# Mutating an antibody Fv against a DUF2442 protein

The target is a DUF2442 domain-containing protein from Flavobacteriales.

Target sequence: MMTLIWVTKAEYVSDYKINFTFNTGEEVIVNLEQYLDDGIFLKLKKKDYFRNFKLNSWTVEWENGADFSPEFLYSLKPDKELIL

Starting Fv: VH: EVQLVQSGGDLVQPGGSLRLSCAVSGFTSDLRDDTWVRQAPGRGLEWVSLIDFLGQIFYADSVKGRFTISRDNSKNTLYLQMNSLRVEDTAVYYCARYDIGPSRGQDQFYWGQGTLVTVSS VL: DIQMTQSPSALSASVGDRVTITCQASQDIKGFLNWYQQKPGKAPKLLIYDASNLHTGVPSRFSGGGSGTDFTFTISSLQPEDIATYYCHQFLDYVYTFGQGTKVELK

Folding the sequences together gives this model.
């Protein structure tokens, strides 16, 4: 039984949206805009910088050391926003 | 300043029951893992039970069917109900909270002060 | 179950010495390992999370490394306040999640 959540795939969509795939197999587009207003995340407000993330063993991270916890990203799963 | 304040430790006889409490003061996130870890005298740390951030509950094999973890979010308190206690359950019991932030660097890990449970005839 | 084998079980070192503690997992746990410090009579304190990341407020003389099955914890220059027992902790699963501990003493 596995209780740990981590990101297995992350693809830039547009603006501040990334399509995350988790180890659960679940796939969700998350809008991160509202989480960029403070501290280390401020640089991510530049869209070119935001787009330039890398996937480490767990989650997305940026060159300046910013990252998002997989559990946090998973909790943002919006059921209705995934319907295009 | 988050604090985890434990209570409920006691001396009980084998077969007895005891309920441990862990009251959390200060603000923590709604995304959290809550756990019990124990340490027998002169021994290392042993995981006992977990409620994860999704509300899933897990137990160590040594306590399954005898111990019940629960939490009351309105009182911000974690509990461990221990039934059918055995001599080998004698230990200092710690509660711990892993407070999940937006980033890994913002995660916080808090421990209670420990409470002694002694199971002896 | 994932077993964690921690070495050594105890060591003595002098102030200023480099101290190295290892943990070996019975199976691949990727980087899902934390290091804790426990001083006598106190609750454990998180030092290193996710194998190599220094937790906030922890002195820079502490470090961690490794992945997969082999992990290392290092104190670059031992201080008197570092006398404690150190534990590794895997969190890929929950059963038998801690190493046996390493007691660090001053010579």
């Amino acid at each position: 039984m596995m209780t740990l959540i981590w990101v297995t795939k992350a693809e830039y969509v547009s603006d501040y949206k990334i399509n995350f795939t988790f180890n659960t197999g679940e796939e969700v587009i998350v809008n991160l805009e509202q989480y960029l207003d403070d501290g280390i995340f401020l640089k991510l407000k530049k869209k070119d910088y935001f787009r330039n993330f890398k996937l480490n063993s767990w989650t997305v991270e940026w060159e300046n050391g910013a990252d998002f916890s997989p559990e946090f990203l998973y909790s943002l799963k919006p059921d209705k926003e995934l319907i295009l | 300043e988050v604090q985890l304040v434990q209570s409920g430790g006691d001396l009980v006889q084998p077969g007895g029951s005891l309920r441990l409490s862990c009251a959390v003061s200060g603000f923590t996130s709604d995304l959290r893992d809550d756990t019990w870890v124990r340490q027998a005298p002169g021994r290392g740390l042993e995981w006992v039970s977990l409620i994860d951030f999704l509300g899933q509950i897990f137990y160590a094999d040594s306590v399954k069917g005898r111990f019940t973890i629960s939490r009351d979010n309105s009182k911000n308190t974690l509990y461990l109900q221990m039934n059918s206690l055995r001599v080998e359950d004698t230990a200092v019991y710690y509660c711990a909270r892993y407070d999940i932030g937006p980033s890994r660097g913002q995660d916080q890990f808090y421990w209670g002060q420990g409470t002694l449970v002694t199971v002896s005839s | 179950d994932i077993q964690m084998t921690q070495s050594p079980s105890a060591l003595s070192a002098s102030v200023g010495d480099r101290v190295t503690i290892t943990c070996q997992a019975s199976q691949d746990i990727k980087g899902f390992l934390n290091w804790y410090q426990q001083k006598p009579g106190k609750a454990p304190k998180l030092l290193i999370y996710d194998a190599s990341n220094l937790h906030t407020g922890v002195p820079s003389r502490f470090s961690g490394g490794g992945s997969g099955t082999d992990f290392t914890f290092t104190i670059s220059s031992l201080q008197p306040e570092d006398i404690a027992t150190y534990y590794c902790h895997q969190f890929l699963d929950y059963v038998y999640t801690f190493g046996q501990g390493t007691k660090v003493e001053l010579k």

The site includes the target's N-terminal segment around Trp6, loops bearing Trp58, Asp67 and Ser69, and a helix bearing Glu71, Phe72 and Tyr74. All structures and outcomes here are computed, and binding has not been measured.

Binder residues carry a VH or VL label, and unlabelled residues are the target's. Numbering is sequential along each chain. Each design is made from the running best, initially the starting Fv, and compared with it. Only improvements are carried forward.

## Design 1: VH Pro102Gly/Arg104Met/Gly105Ile, VL Gly31Ser

In CDR-H3, VH Pro102 touches Ser69 and Phe72, while VH Arg104 rests on Trp58, pairs with Glu71 and makes backbone hydrogen bonds to Asp67 and Ser69. VH Gly105 grazes Asp67, and VL Gly31 grazes Trp58. What does replacing all four do?

Prediction: The set is predicted to be strongly deleterious. No reliable pose emerges, perhaps because the loop loses both proline's rigidity and arginine's charge.

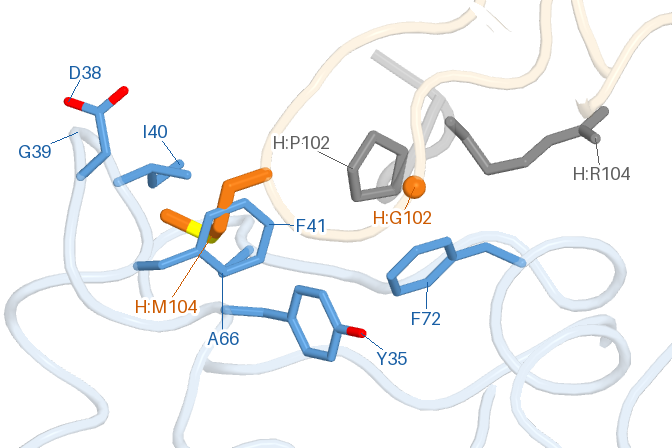
VH Arg104Met/Pro102Gly overlaid near target Tyr35, Phe41 and Phe72, with old side chains gray, new ones orange and target residues blue. The close-ups each come from a single predicted structure, whose polar contacts are dashed; the text follows the consensus of the predictions, so the two can differ.

## Design 2: VH Leu54Val/Ile100Tyr/Gly101Trp/Pro102Phe

VH Leu54 lies against Tyr74 and VH Ile100 against Glu71, while VH Gly101 and VH Pro102 hydrogen-bond to Ser69. How do a valine and three aromatics fare?

Prediction: Predicted affinity decreases. The binder shifts, bringing VH Tyr100 to Lys46 and Tyr49, VH Phe102 to Asn64 and VH Val54 to Asn52. Three consecutive rings may be too bulky for the original fit.

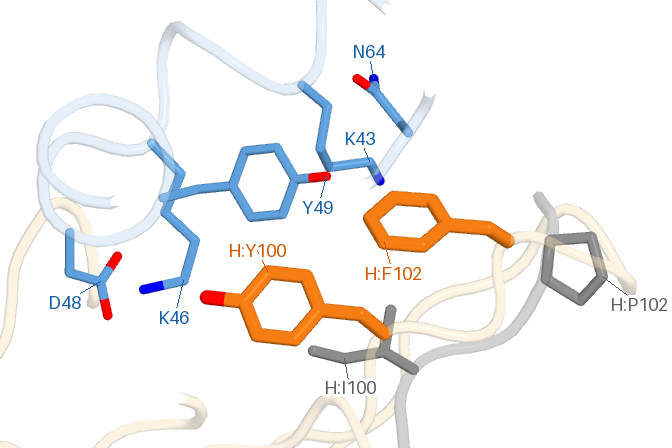
VH Pro102Phe/Ile100Tyr overlaid near target Lys46, Tyr49 and Asn64.

## Design 3: VH Gly101Asn, VL Gly31Leu

The VH Gly101 backbone bonds to Ser69, and VL Gly31 brushes Trp58. What if both gain side chains?

Prediction: Predicted affinity decreases sharply. The binder's placement becomes uncertain. Either glycine may allow a close approach or backbone shape that its replacement hinders.

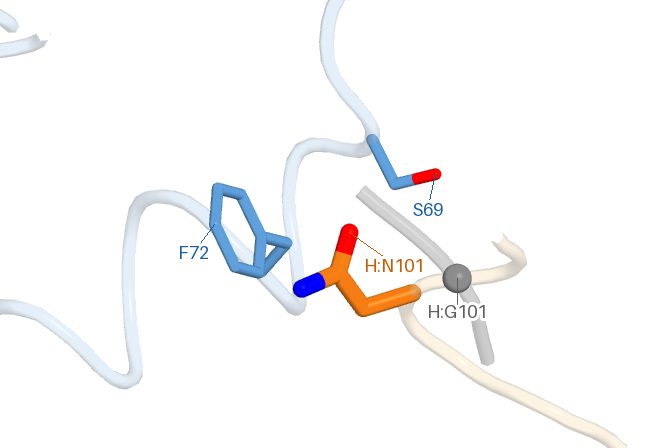
VH Gly101Asn overlaid near target Ser69 and Phe72.

## Design 4: VH Leu54Trp/Ser103Thr/Arg104Asn

VH Leu54 meets Tyr74. VH Ser103 and VH Arg104 both contact Asp67 and Ser69, the arginine also reaching Trp58 and Glu71. What follows from changing all three?

Prediction: This combination is predicted to be highly deleterious. With no dependable pose, the cause is unclear, though asparagine probably cannot match arginine's reach along Trp58.

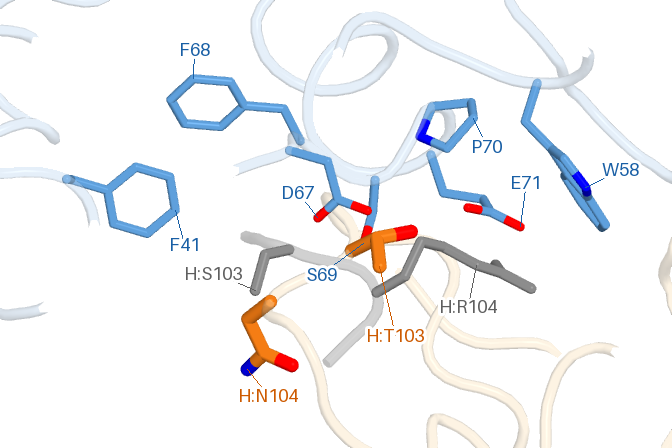
VH Arg104Asn/Ser103Thr overlaid near target Trp58, Asp67 and Ser69.

## Design 5: VH Phe58Leu/Gly101Phe

VH Phe58 has no stable contact, while VH Gly101 bonds to Ser69. What if the first loses a ring and the second gains one?

Prediction: The pair is predicted to be deleterious. The binder docks differently, with VH Phe101 against Lys43 and Asn64, suggesting that a ring fits poorly beside Ser69.

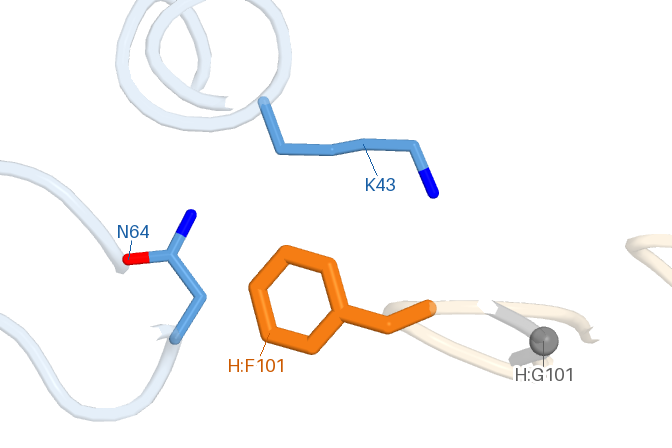
VH Gly101Phe overlaid near target Lys43 and Asn64.

## Design 6: VH Phe58Leu/Arg104Pro, VL Asp50Asn

VH Phe58 makes no lasting contact. VL Asp50 and VH Arg104 both touch Trp58, and the arginine also engages Asp67, Ser69 and Glu71. How do their replacements compare?

Prediction: There is a large decrease in predicted affinity, and no convincing pose. Proline lacks a backbone NH, so it may disrupt the loop's hydrogen bonding.

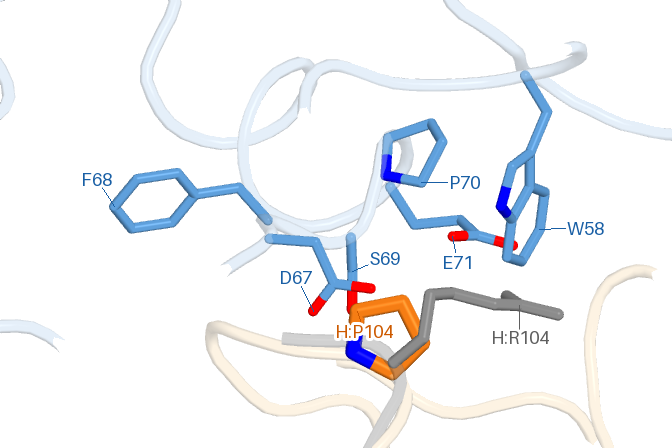
VH Arg104Pro with target Trp58, Asp67 and Ser69.

## Design 7: VH Pro102Ile, VL Lys30Arg

VH Pro102 bonds to the Ser69 backbone and leans on Phe72, while VL Lys30 just reaches Trp6. What do isoleucine and arginine change?

Prediction: Predicted affinity increases, and both mutations enter the running best. VH Ile102 keeps the backbone bond and nestles among Phe41, Phe68 and Phe72, an aromatic patch that plausibly suits a branched hydrophobic side chain. VL Arg30 lies on Trp6 and bonds to the Ser57 backbone, so either mutation could contribute. VH Phe58 also gains contact with Met2.

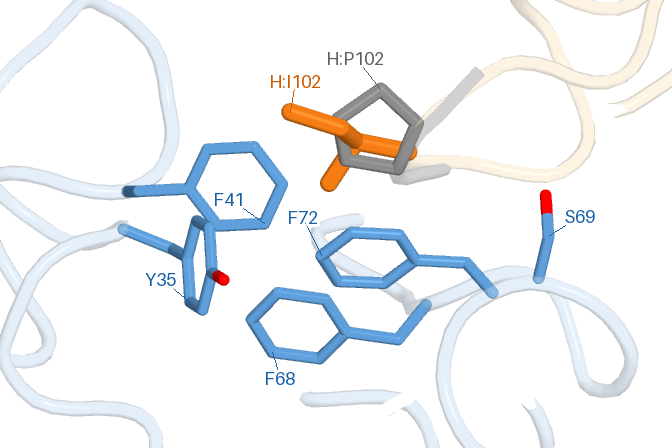
VH Pro102Ile with target Phe41, Phe68, Ser69 and Phe72.

## Design 8: VH Phe53Ser/Ser103Arg

VH Phe53 in CDR-H2 covers Ile5, Glu71 and Tyr74, and VH Ser103 contacts Asp67 and Ser69. What comes of shrinking one and enlarging the other?

Prediction: The exchange is predicted to be deleterious. VH Arg103 gains a salt bridge to Asp67 and reaches Ile40 and Phe41, but VH Ser53 loses contact and VH Leu54 leaves Tyr74. The lost hydrophobic packing may outweigh the new charge pair.

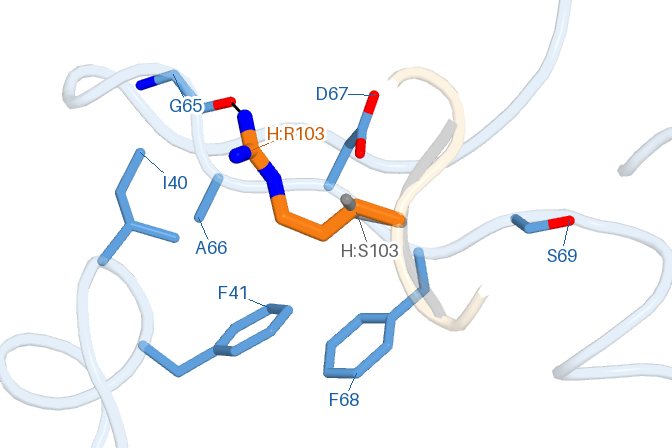
VH Ser103Arg with target Ile40, Phe41 and Asp67.

## Design 9: VH Asp33Tyr/Gly105Lys, VL Gly31Pro/His55Asp

VH Gly105 skims Asp67, and the other three residues have no consistent target partner. Does changing them matter?

Prediction: The set is predicted to be beneficial, and all four are kept. VH Tyr33 hydrogen-bonds to Glu71 and the Thr3 backbone. VH Lys105 forms a salt bridge with Glu61 and bonds to the Gly65 backbone. VL Pro31 meets Ser57, while VL Asp55 finds no partner.

VH Ser103 and VH Asp107 gain hydrogen bonds to Asp67 and Ser69, respectively, although VH Arg104 loses its salt bridge. Removing an acid and adding a base in VH probably suits this acidic surface.

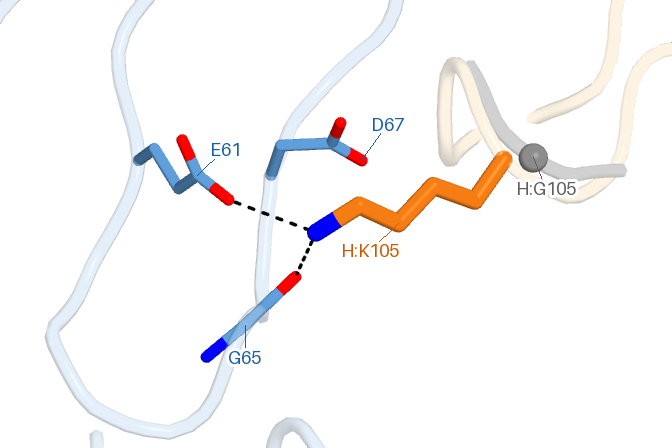
VH Gly105Lys with target Glu61, Gly65 and Asp67.

## Design 10: VH Tyr33Trp/Gln56Leu/Lys105Tyr

VH Tyr33 bonds to Thr3 and Glu71, VH Gln56 touches Met1, and VH Lys105 holds Glu61 and Gly65. How do less polar residues perform?

Prediction: Predicted affinity decreases. VH Trp33 rests on Thr3, VH Tyr105 rests on Asp67, and VH Leu56 hardly reaches Met1. Packing apparently does not replace the lost hydrogen bonds and salt bridge.

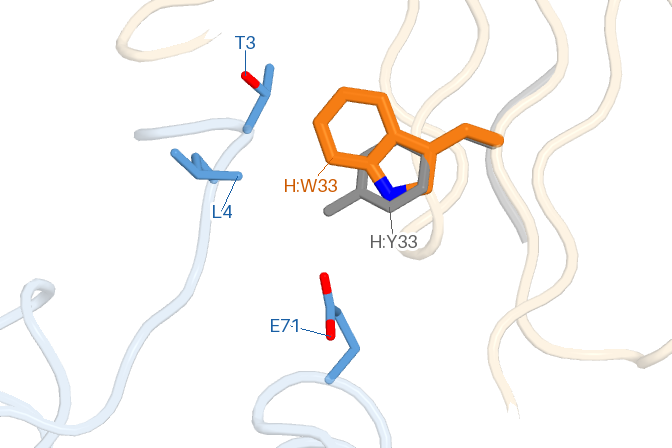
VH Tyr33Trp with target Thr3, Leu4 and Glu71.

## Design 11: VH Asp52Leu/Ser103Tyr/Arg104Ile/Lys105Asn

VH Asp52 touches Thr3, VH Ser103 and VH Arg104 bond to Asp67 and Ser69, and VH Lys105 pairs with Glu61. What if all four positions are uncharged?

Prediction: The result is predicted to be strongly deleterious. VH Leu52 stays on Thr3, VH Tyr103 meets Phe41 and Phe68, and VH Ile104 keeps its backbone bonds. However, the side-chain bonds to Asp67 and Glu61 disappear, suggesting that this acidic stretch needs polar and positive partners.

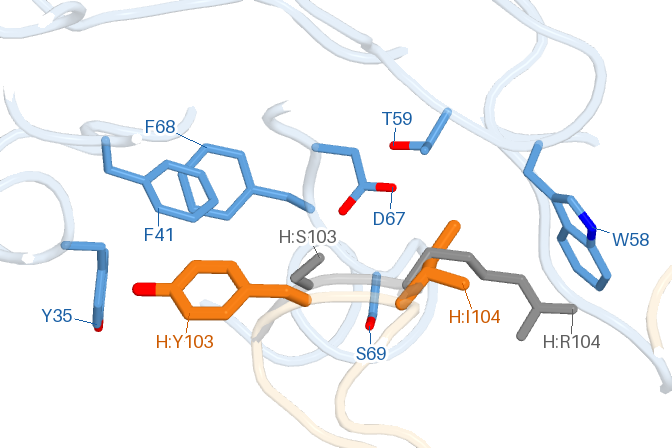
VH Arg104Ile/Ser103Tyr with target Phe41, Trp58, Asp67 and Phe68.

## Design 12: VH Tyr33Leu/Ser103Asn/Arg104Lys

VH Tyr33 bonds to Thr3 and Glu71, VH Ser103 bonds to Asp67, and VH Arg104 lies along Trp58. What do these substitutions bring?

Prediction: They are predicted to be deleterious together. VH Lys104 preserves arginine's contacts, and VH Asn103 reaches Phe41 and the Asp67 backbone. VH Leu33 only brushes Leu4, so losing tyrosine's hydrogen bonds is one plausible cost.

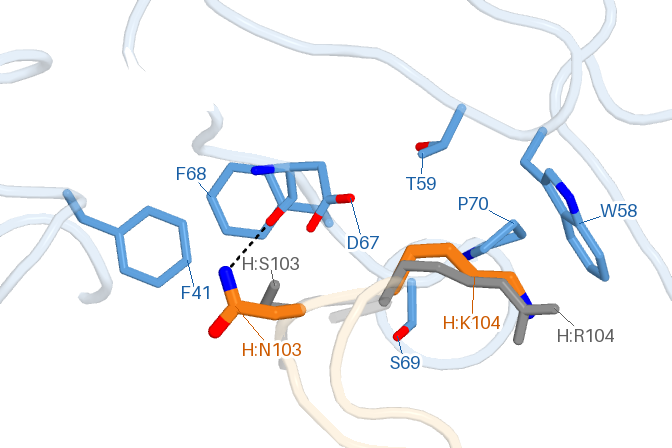
VH Arg104Lys/Ser103Asn with target Phe41, Trp58, Thr59 and Asp67.

## Design 13: VH Leu31Met/Asp52Ser

VH Leu31 sits on Phe72 and Ser75, and VH Asp52 on Thr3. How do methionine and serine compare?

Prediction: The pair is predicted to be roughly neutral and is not kept. VH Met31 adds Glu71, VH Ser52 releases Thr3, and VL gains contacts with Met2 and Leu4. The gains and losses may cancel.

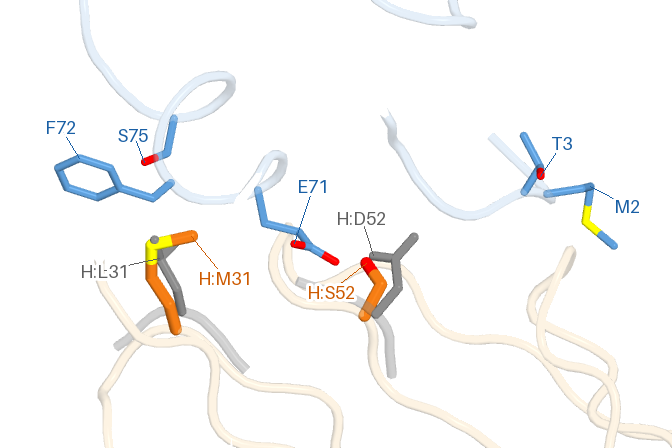
VH Leu31Met/Asp52Ser with target Thr3, Glu71, Phe72 and Ser75.

## Design 14: VH Tyr33Ala/Ser103Lys/Lys105Arg

VH Tyr33, VH Ser103 and VH Lys105 engage Glu71, Asp67 and Glu61, respectively. What happens with alanine and two basic residues?

Prediction: Predicted affinity decreases greatly. VH Ala33 loses contact, VH Lys103 lies on Phe41, and VH Arg105 merely grazes Gly65 and Asp67. All three bonds to the acids are gone, implying that placement matters more than added positive charge.

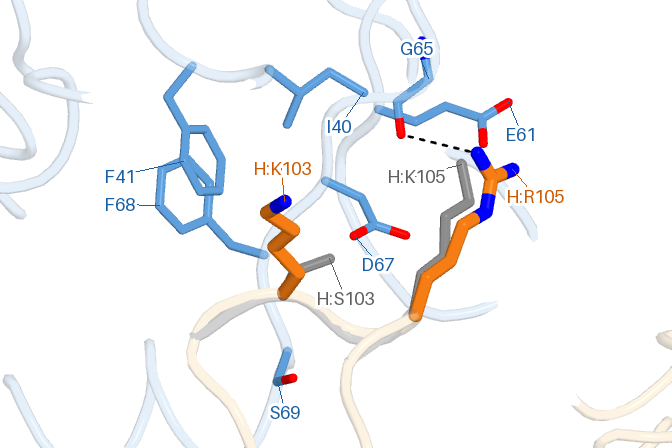
VH Ser103Lys/Lys105Arg with target Phe41, Glu61 and Asp67.

## Design 15: VH Gln56Glu, VL Ile29Val/Leu92Met

VH Gln56 touches Met1, VL Leu92 in CDR-L3 touches Trp6, and VL Ile29 has no regular contact. What is the effect of mutating them?

Prediction: Predicted affinity increases, giving a new running best. VL Met92 stays on Trp6 and adds backbone hydrogen bonds to Thr3 and Leu4, while VL Tyr94 pairs with the Met2 backbone. Neither VH Glu56 nor VL Val29 holds the target. Backbone pairing along the N-terminal segment may explain the gain, though similar bonds appear in designs 12 and 13 without a net benefit.

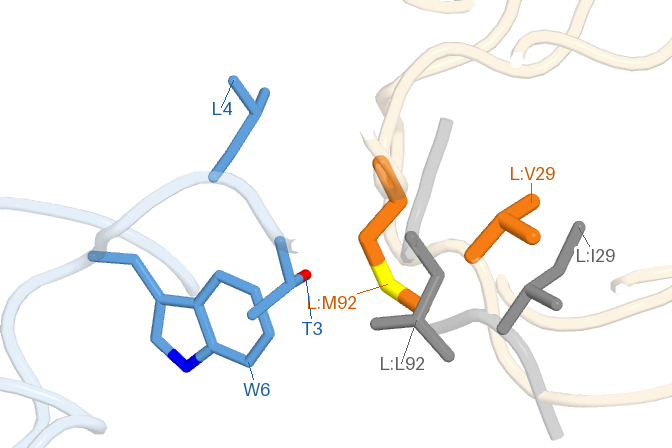
VL Leu92Met/Ile29Val with target Thr3, Leu4 and Trp6.

## Design 16: VH Glu56Leu, VL Phe91Tyr/Asp93Glu

VH Glu56 lacks a target partner, VL Phe91 rests on Leu4, and VL Asp93 skims Met2 and Thr3. How does the interface respond?

Prediction: The mutations are predicted to be about neutral, leaving the running best in place. Contacts are unchanged, probably because the VL changes are conservative and the VH position is peripheral.

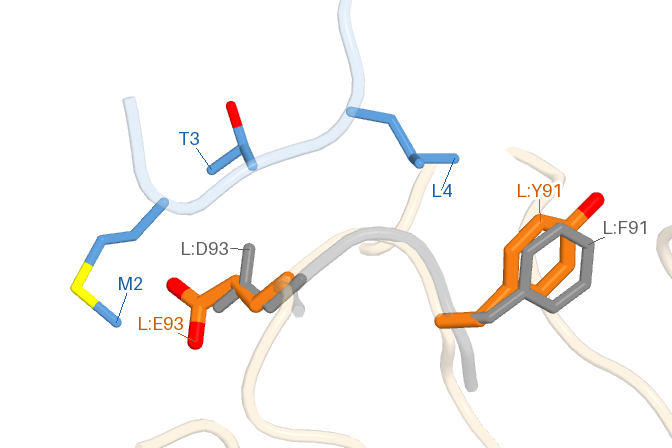
VL Asp93Glu/Phe91Tyr with target Met2, Thr3 and Leu4.

## Design 17: VH Arg32Asn/Glu56Gln/Gly101Pro, VL Asp93Met

VH Arg32 and VH Glu56 have no stable contacts, VH Gly101 bonds to Ser69, and VL Asp93 lightly touches Met2 and Thr3. What does this combination do?

Prediction: It is predicted to be deleterious. VL Met93 settles on Thr3 and VH Pro101 retains its bond, but VH Ser103 and VH Arg104 lose their backbone bonds to Ser69. Proline may distort the loop.

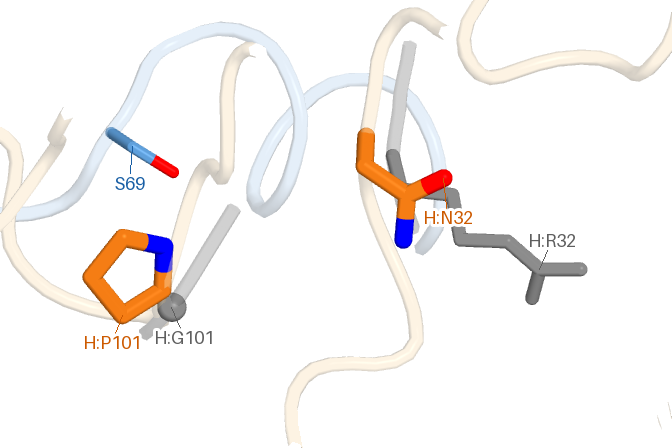
VH Gly101Pro/Arg32Asn with target Ser69.

## The resulting Fv

Design 15 is the overall best, with a confidently modelled interface and predicted affinity far above the start. It carries VH Asp33Tyr/Gln56Glu/Pro102Ile/Gly105Lys and VL Ile29Val/Lys30Arg/Gly31Pro/His55Asp/Leu92Met.

Final Fv: VH: EVQLVQSGGDLVQPGGSLRLSCAVSGFTSDLRYDTWVRQAPGRGLEWVSLIDFLGEIFYADSVKGRFTISRDNSKNTLYLQMNSLRVEDTAVYYCARYDIGISRKQDQFYWGQGTLVTVSS VL: DIQMTQSPSALSASVGDRVTITCQASQDVRPFLNWYQQKPGKAPKLLIYDASNLDTGVPSRFSGGGSGTDFTFTISSLQPEDIATYYCHQFMDYVYTFGQGTKVELK

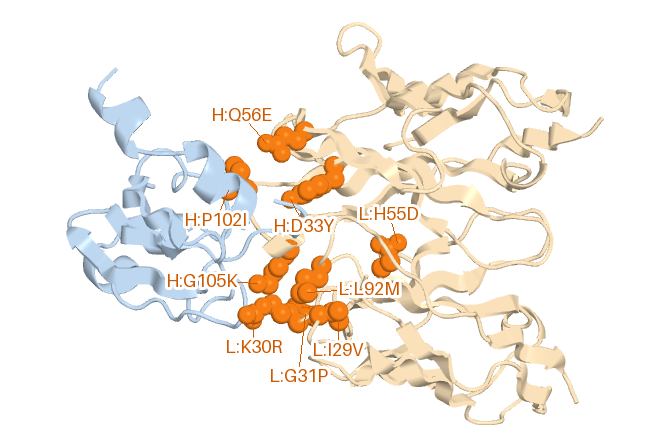
The whole final complex, with the target pale blue, the binder pale orange and side chains that differ from the start as orange spheres.

## What this target wants

Because the mutations come in groups, preferences at single positions are inferences. The predictions favor a CDR-H3 whose backbone bonds to Asp67 and Ser69. In that loop they favor small VH Gly101, hydrophobic VH Ile102 among the target's phenylalanines, compact polar VH Ser103 at Asp67, long basic VH Arg104 on Trp58, and VH Lys105 paired with Glu61 and Asp67.

Around it, they favor a hydrogen-bonding ring, VH Tyr33, at Glu71, and hydrophobic cover for the helix from VH Leu31, VH Phe53 and VH Leu54. VL Arg30, VL Phe32 and VL Met92 supply long or aromatic side chains against Trp6, while the CDR-L3 backbone pairs with Met2 and Leu4.

The predictions disfavor replacing VH Gly101, crowding CDR-H3 with aromatics, stripping its positive charges, and giving up the VH Tyr33 bonds or the VH Phe53 ring for new contacts elsewhere.